Client: The target is dUTP diphosphatase, with this sequence: MMKIKVKEIRPGSLPERHGDWVDLKAGLTVKYNKGDFVMIPLGVAMRLPQGYEGHLLPRSSTFKKYGVLLVNGTGIIDNAYAGNGDEWHFPVFATRDGVIRKGERIAQFRAVPVMKSVKFSLVSDLDGPNRGGFGSTGR

The starting binder is a nanobody, numbered sequentially along its chain: EVQLVESGGGLVQAGGSLRLSCAASGSISSDFWMGWYRQAPGKQRVVVASISSGGLTLYSNSVKGRFTISRDNAKNTVYLQMNSLKPEDTAVYYCWLLTRRLNIYWGQGTQVTVSS

Modelled complex:
């Protein structure tokens, strides 16, 4: 079992595990207009285990419900962003006017091991058959 | 670590102008977005303007047409030109920097007071 230290910066902001991901809540009510860039506080600071980083995404319902898009698609939260004042945020672009109310589950995350060092070995041939592709199942 | 230092705040009469500056210093793993929030007394901190490292600018509706954000990437400095100031613009203005890894750094704030 992975243990994540959490500081509840804003009341009612504790994360909730739902399936493979952990849901994060808006830490306060945020009103926005079309074209706004807003950084929605998630009400927590967390310390992930050594060697891990956080991967933050919207929930599947977030765009449908609120019309906001996470800037750059996926948020990567450094292991070192773990002090008492290092509140996690959900930075979004608003495609329409709207409101996200305190406590609404707007984002989700996983703690993911940081990638080990990588060396590429250039080859002319990858031994083995193709697994799939266009027409692979046609006869 | 990143440090942000705001300057240029002060007292100005309605209709006047101010130019805020925010210099970023320290170790920046990746520079991505900078901008300004403001906080009026007794209210939440709210967005004013933002600018990406590539020069994309976004403004809140309350400041569009009056405020202009710009940046000098060589100096890691962002500017906010505030024209046609109103008493409603009175607030502490906070510079912020958001890294590609969602680290947020905030300045200490600079007071802007617009008198009628």

Consultant: All structures and binding outcomes here are computer predictions, not measurements.

Client: The first candidate changes the binder's tyrosine 59 to leucine. This CDR2 residue only grazes the target's Asp36. What happens?

Consultant: The substitution is computed to be neutral, so the starting design remains the running best. Leu59 brushes Asp36 just as lightly, which suggests that this side chain contributes little.

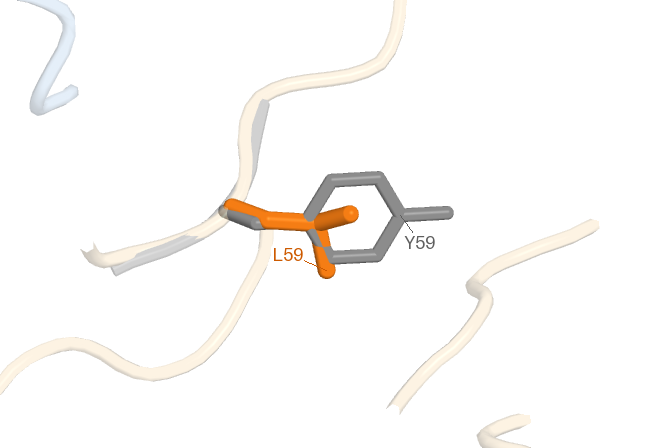
Tyrosine 59 to leucine, with the old side chain gray and the new one orange; target residues, blue in close-ups, are too distant to appear here. In every panel, a dashed line is a polar contact in that particular model; only those that persist from model to model count as bonds in the text.

Client: What about leucine 98 to proline, in CDR3? The leucine rests against the target's Met39 and Pro91.

Consultant: That is computed to be strongly unfavorable, and no reliable bound arrangement emerges. Proline probably gives up the leucine's hydrophobic reach, and its ring may also distort the loop.

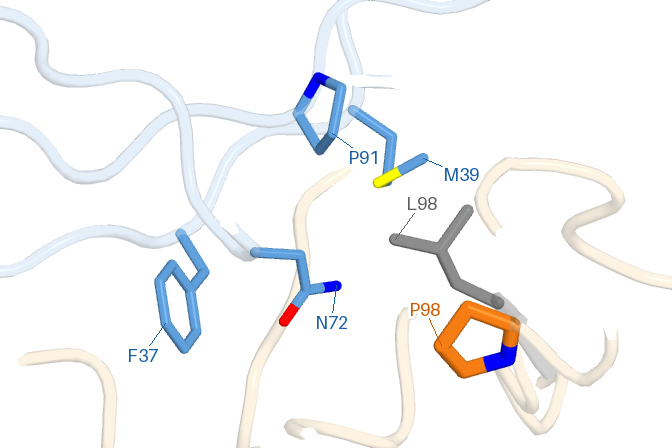
Leucine 98 to proline, with the target's Phe37, Met39, Asn72 and Pro91.

Client: Ile104, also in CDR3, touches the target's Met39 and His89. How does isoleucine 104 to asparagine fare?

Consultant: It is computed to be highly unfavorable, leaving the binder's placement uncertain. A polar amide is likely a poor partner for the greasy side chain of Met39.

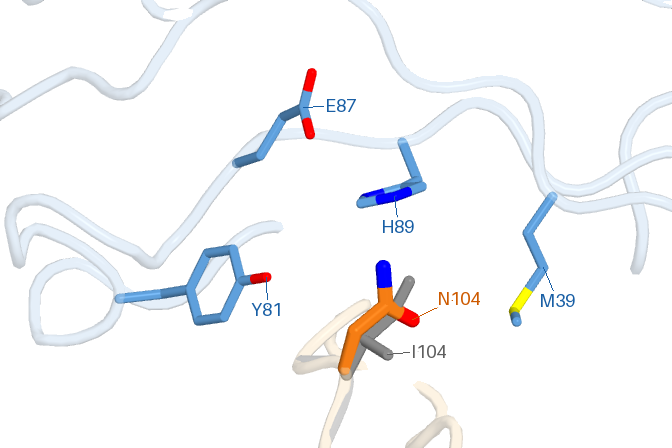
Isoleucine 104 to asparagine, overlaid on the earlier design's pose, with the target's Met39, Tyr81, Glu87 and His89.

Client: Suppose we change leucine 98 to threonine, where the leucine meets the target's Met39 and Pro91.

Consultant: By a wide margin, this is computed to be unfavorable, with no dependable complex. Threonine lacks proline's backbone restriction, so the two results together suggest that the position needs leucine's longer, nonpolar side chain.

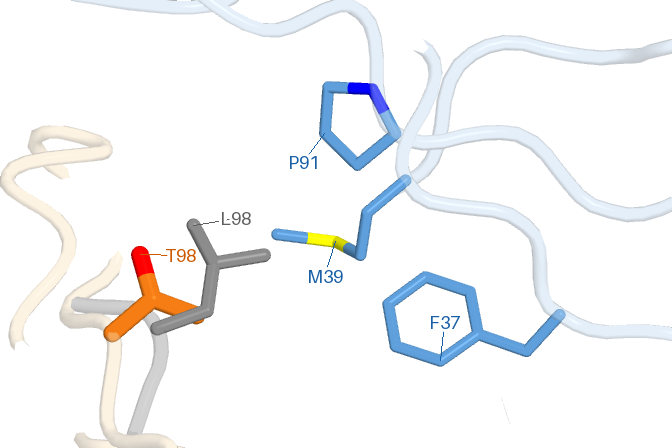
Leucine 98 to threonine, beside the target's Phe37, Met39 and Pro91.

Client: In CDR3, Leu102 lies against the target's Gly75, Ile77 and Pro91. What does leucine 102 to proline do?

Consultant: The candidate is computed to be severely unfavorable, and its contacts cannot be assigned with confidence. Proline curls back onto its own backbone, so it probably cannot reach into this hydrophobic patch and may bend the loop away.

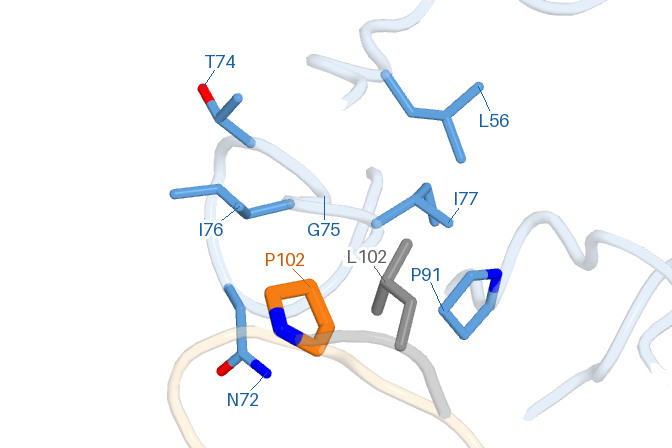
Leucine 102 to proline, with target residues including Gly75, Ile77 and Pro91.

Client: And leucine 102 to aspartate, starting from those same contacts?

Consultant: This is computed to be unfavorable. Asp102 still touches the target's Gly75 and hydrogen-bonds to its backbone, but loses Ile77 and Pro91. Elsewhere, the binder's Asn103 gains contact with Asp78 and its Ile104 gains a backbone hydrogen bond to Tyr81, while its Trp33 leaves Phe37 and its Leu98 leaves Met39. The new polar contacts apparently cannot repay the lost hydrophobic packing.

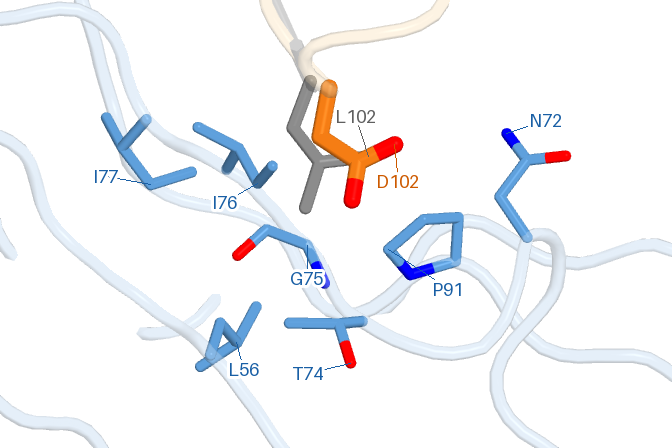
Leucine 102 to aspartate, with target residues including Gly75, Ile77 and Pro91.

Client: Arg101 in CDR3 forms salt bridges with the target's Glu53 and Asp78 and leans on Ile76 and Asp78. What follows from arginine 101 to asparagine?

Consultant: The effect is computed to be strongly unfavorable, with no trustworthy binding mode. Short, uncharged asparagine presumably supplies neither the reach nor the positive charge that suits this acidic pair.

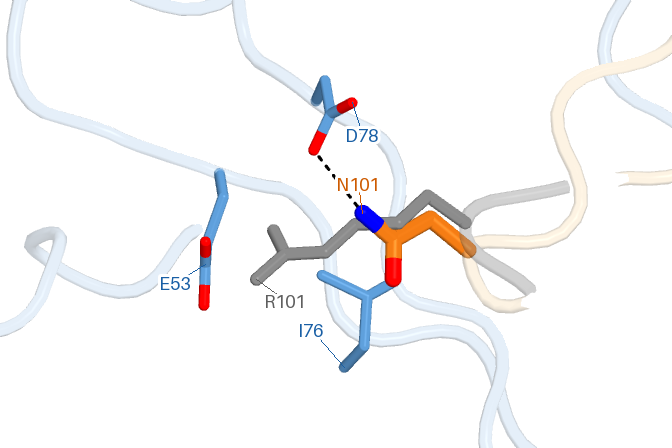
Arginine 101 to asparagine, with the target's Glu53, Ile76 and Asp78.

Client: How about arginine 101 to lysine, at that same salt-bridging position?

Consultant: That one is computed to be neutral, and arginine stays. Lys101 keeps the packing against the target's Ile76 and Asp78, though the salt bridges disappear. A long, positive side chain seems sufficient even without that exact pairing.

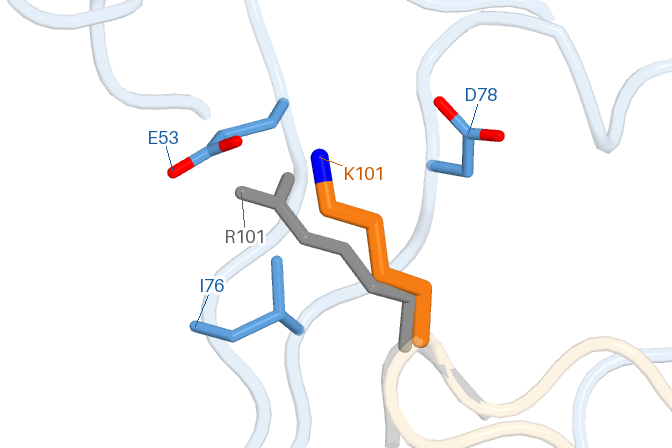
Arginine 101 to lysine, with the target's Glu53, Ile76 and Asp78.

Client: The next candidate pairs phenylalanine 32 to tyrosine with isoleucine 104 to serine. Phe32, in CDR1, has no steady target contact, while Ile104 meets the target's Met39 and His89.

Consultant: Together they are computed to be very unfavorable, and the complex is too uncertain to describe. Serine is the likelier cause, given the result with polar asparagine at 104, but the substitutions are not separated.

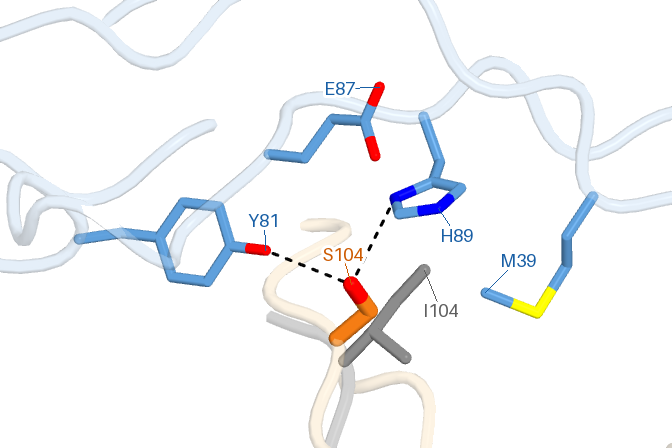
Isoleucine 104 to serine, with the target's Met39, Tyr81, Glu87 and His89.

Client: What of tyrosine 59 to proline with isoleucine 104 to alanine? On the target, the tyrosine skims Asp36 and the isoleucine contacts Met39 and His89.

Consultant: The pair is computed to be neutral and is not kept. Pro59 still skims Asp36. Ala104 trades the isoleucine's packing for a backbone hydrogen bond to the target's Tyr81. In the binder's framework, Tyr37 loses its packing against Met39 and Asn61 its hydrogen bond to Asn33. Position 104 may tolerate a smaller side chain if it stays nonpolar.

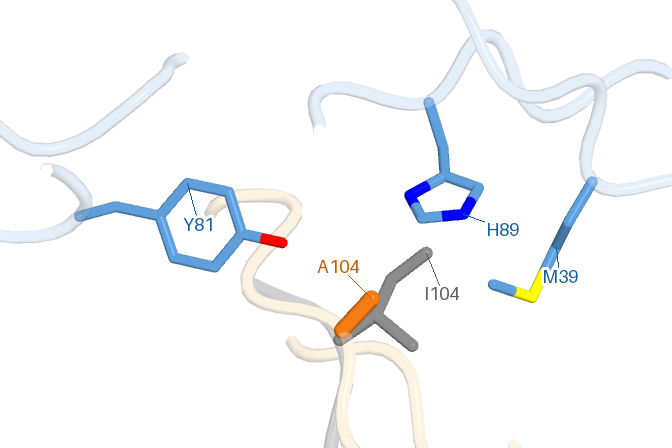
Isoleucine 104 to alanine, with the target's Met39, Tyr81 and His89.

Client: Now take tryptophan 96 to arginine with leucine 98 to methionine, both in CDR3. The tryptophan covers the target's Phe37 and Met39, and the leucine touches Met39 and Pro91.

Consultant: This combination is computed to be heavily unfavorable, and no convincing pose results. Putting a charge against the hydrophobic Phe37 and Met39 is a plausible cause, although losing Leu98 could matter as well.

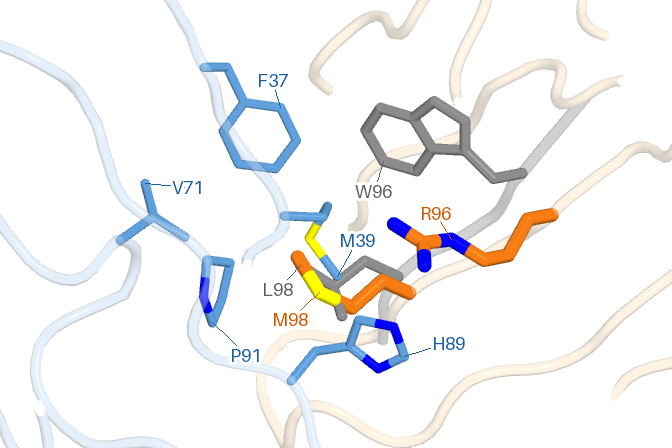
Tryptophan 96 to arginine and leucine 98 to methionine, with target residues including Phe37, Met39 and Pro91.

Client: What happens with leucine 58 to isoleucine plus leucine 102 to tyrosine? Leu58, in CDR2, sits against the target's Phe37 and Phe93, and Leu102 against its Gly75, Ile77 and Pro91.

Consultant: The candidate is computed to be favorable and becomes the running best. Both positions keep their target partners. Ile58 adds Asp36, while Tyr102 adds Leu56, Leu70 and a hydrogen bond to the backbone of Val71. The ring plausibly fills more of the hydrophobic patch while its hydroxyl finds a polar partner, but neither substitution can be credited alone.

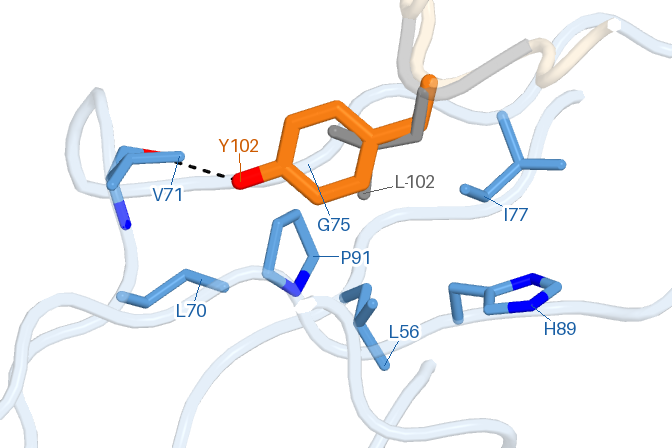
Leucine 102 to tyrosine, with target residues including Leu56, Leu70, Val71 and Pro91.

Client: From there, consider tyrosine 102 to methionine with asparagine 103 to proline. Tyr102 has the contacts just described, and its CDR3 neighbor Asn103 touches the target's Tyr81.

Consultant: Against the new running best, this is computed to be strongly unfavorable. Pro103 keeps Tyr81, but Met102 shifts to the target's Ile77, Tyr81, Trp88 and His89, pairing backbones with Ile76. The binder's Thr99 and Arg100 gain backbone hydrogen bonds to Asn72 and Ile76, respectively, while its framework Tyr37 and Val47 lose Met39 and Val38. Proline may be reshaping the loop at the framework's expense, though its effect is not isolated.

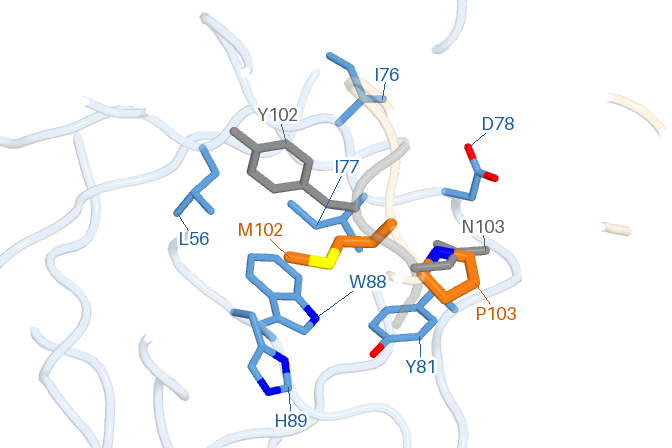
Tyrosine 102 to methionine and asparagine 103 to proline, with target residues including Ile76, Tyr81, Trp88 and His89.

Client: How does isoleucine 104 to valine do? The isoleucine lies against the target's Met39 and His89.

Consultant: It is computed to be favorable, so Val104 joins Ile58 and Tyr102 in the running best. Valine holds both contacts and adds a backbone hydrogen bond to the target's Tyr81, although the binder's Tyr37 loses its packing against Met39. Valine may be small enough to let the backbone approach, as with alanine, yet large enough to pack.

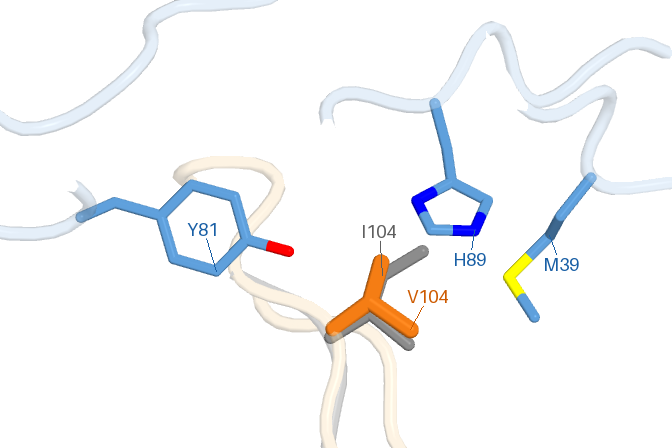
Isoleucine 104 to valine, with the target's Met39, Tyr81 and His89.

Client: Another candidate combines serine 30 to aspartate, tryptophan 96 to tyrosine and asparagine 103 to alanine. Ser30, in CDR1, has no stable contact. Trp96 touches the target's Phe37 and Met39, and Asn103 now hydrogen-bonds to the target's Asp78 besides touching Tyr81.

Consultant: The trio is computed to be favorable, and all three carry forward. Asp30 makes no stable contact, Tyr96 keeps only Met39, and Ala103 keeps only Tyr81. The binder's Tyr37 regains its packing against Met39, while its Tyr102 loses Ile77. A smaller ring at 96 might give Tyr37 room, but the contacts do not clearly explain the gain or single out a substitution.

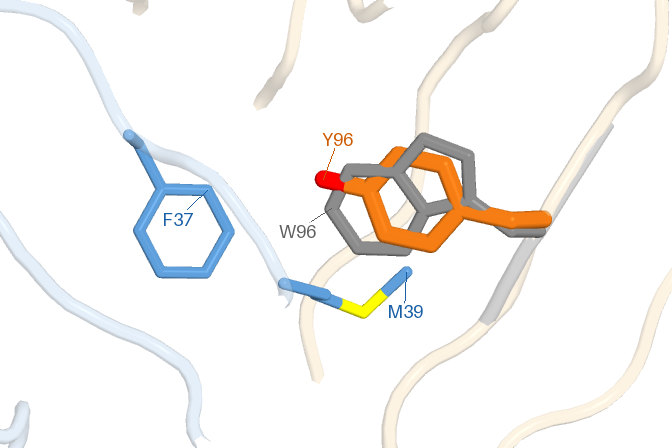
Tryptophan 96 to tyrosine, with the target's Phe37 and Met39.

Client: What about tyrosine 102 to methionine alone? The tyrosine now contacts the target's Leu56, Leu70, Gly75 and Pro91 and hydrogen-bonds to the Val71 backbone.

Consultant: This is computed to be neutral, so tyrosine stays. Met102 settles against the target's Gly75, Ile77 and Pro91, suggesting that a flexible hydrophobic chain can serve without the hydrogen bond. It also casts suspicion on Pro103 in the earlier pair, though the surrounding sequence differs.

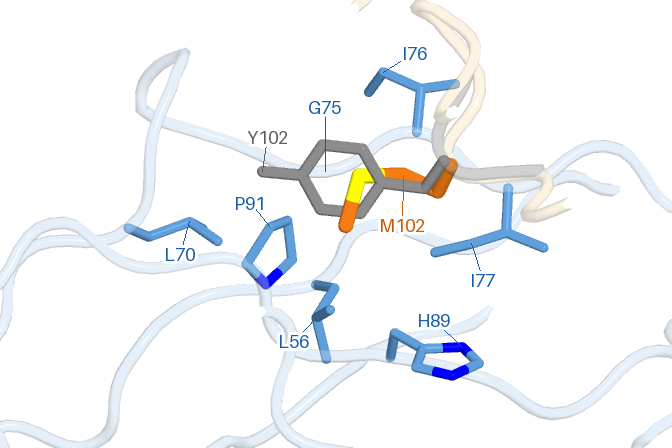
Tyrosine 102 to methionine, with target residues including Leu56, Leu70, Gly75, Ile77 and Pro91.

Client: And tyrosine 102 to aspartate, starting from those same tyrosine contacts?

Consultant: The substitution is computed to be unfavorable. Asp102 retains only the target's Gly75. As before, a short, charged side chain seems ill suited to this hydrophobic patch.

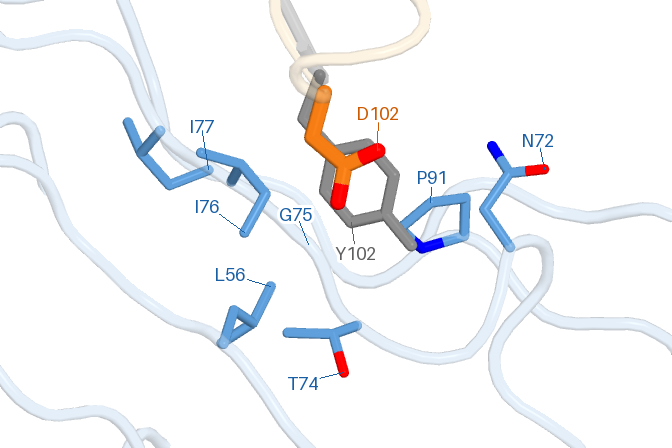
Tyrosine 102 to aspartate, with target residues including Leu56, Gly75, Ile77 and Pro91.

Client: Which design comes out best overall?

Consultant: The one carrying Asp30, Ile58, Tyr96, Tyr102, Ala103 and Val104. It is computed to be far more favorable than the start, with a confidently predicted interface.

Its sequence is: EVQLVESGGGLVQAGGSLRLSCAASGSISDDFWMGWYRQAPGKQRVVVASISSGGLTIYSNSVKGRFTISRDNAKNTVYLQMNSLKPEDTAVYYCYLLTRRYAVYWGQGTQVTVSS

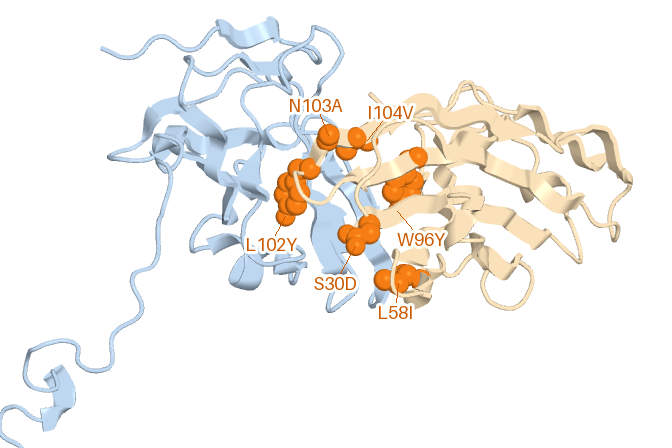
The final complex, with the target pale blue, the binder pale orange and side chains that differ from the start as orange spheres.

Client: So what does this target want from a binder?

Consultant: The predictions favor hydrophobic cover over the target's strand residues Phe37, Met39 and Pro91. The binder's Trp33 and Ile58 meet Phe37, while its Tyr37, Tyr96, Leu98, Val104 and Trp106 surround Met39. Framework residues Gln44, Val47 and Asn61 extend the interface.

In CDR3, they favor an aromatic ring at 96, leucine at 98, and a long, positive side chain at 101 facing the target's Glu53 and Asp78. Position 102 suits a bulky, largely hydrophobic residue such as tyrosine or methionine, 103 accepts alanine, and 104 does best with compact, nonpolar valine. They argue against proline at 98, 102 and probably 103, against short polar residues at 98, 101 and 104, and against aspartate at 102 and possibly arginine at 96.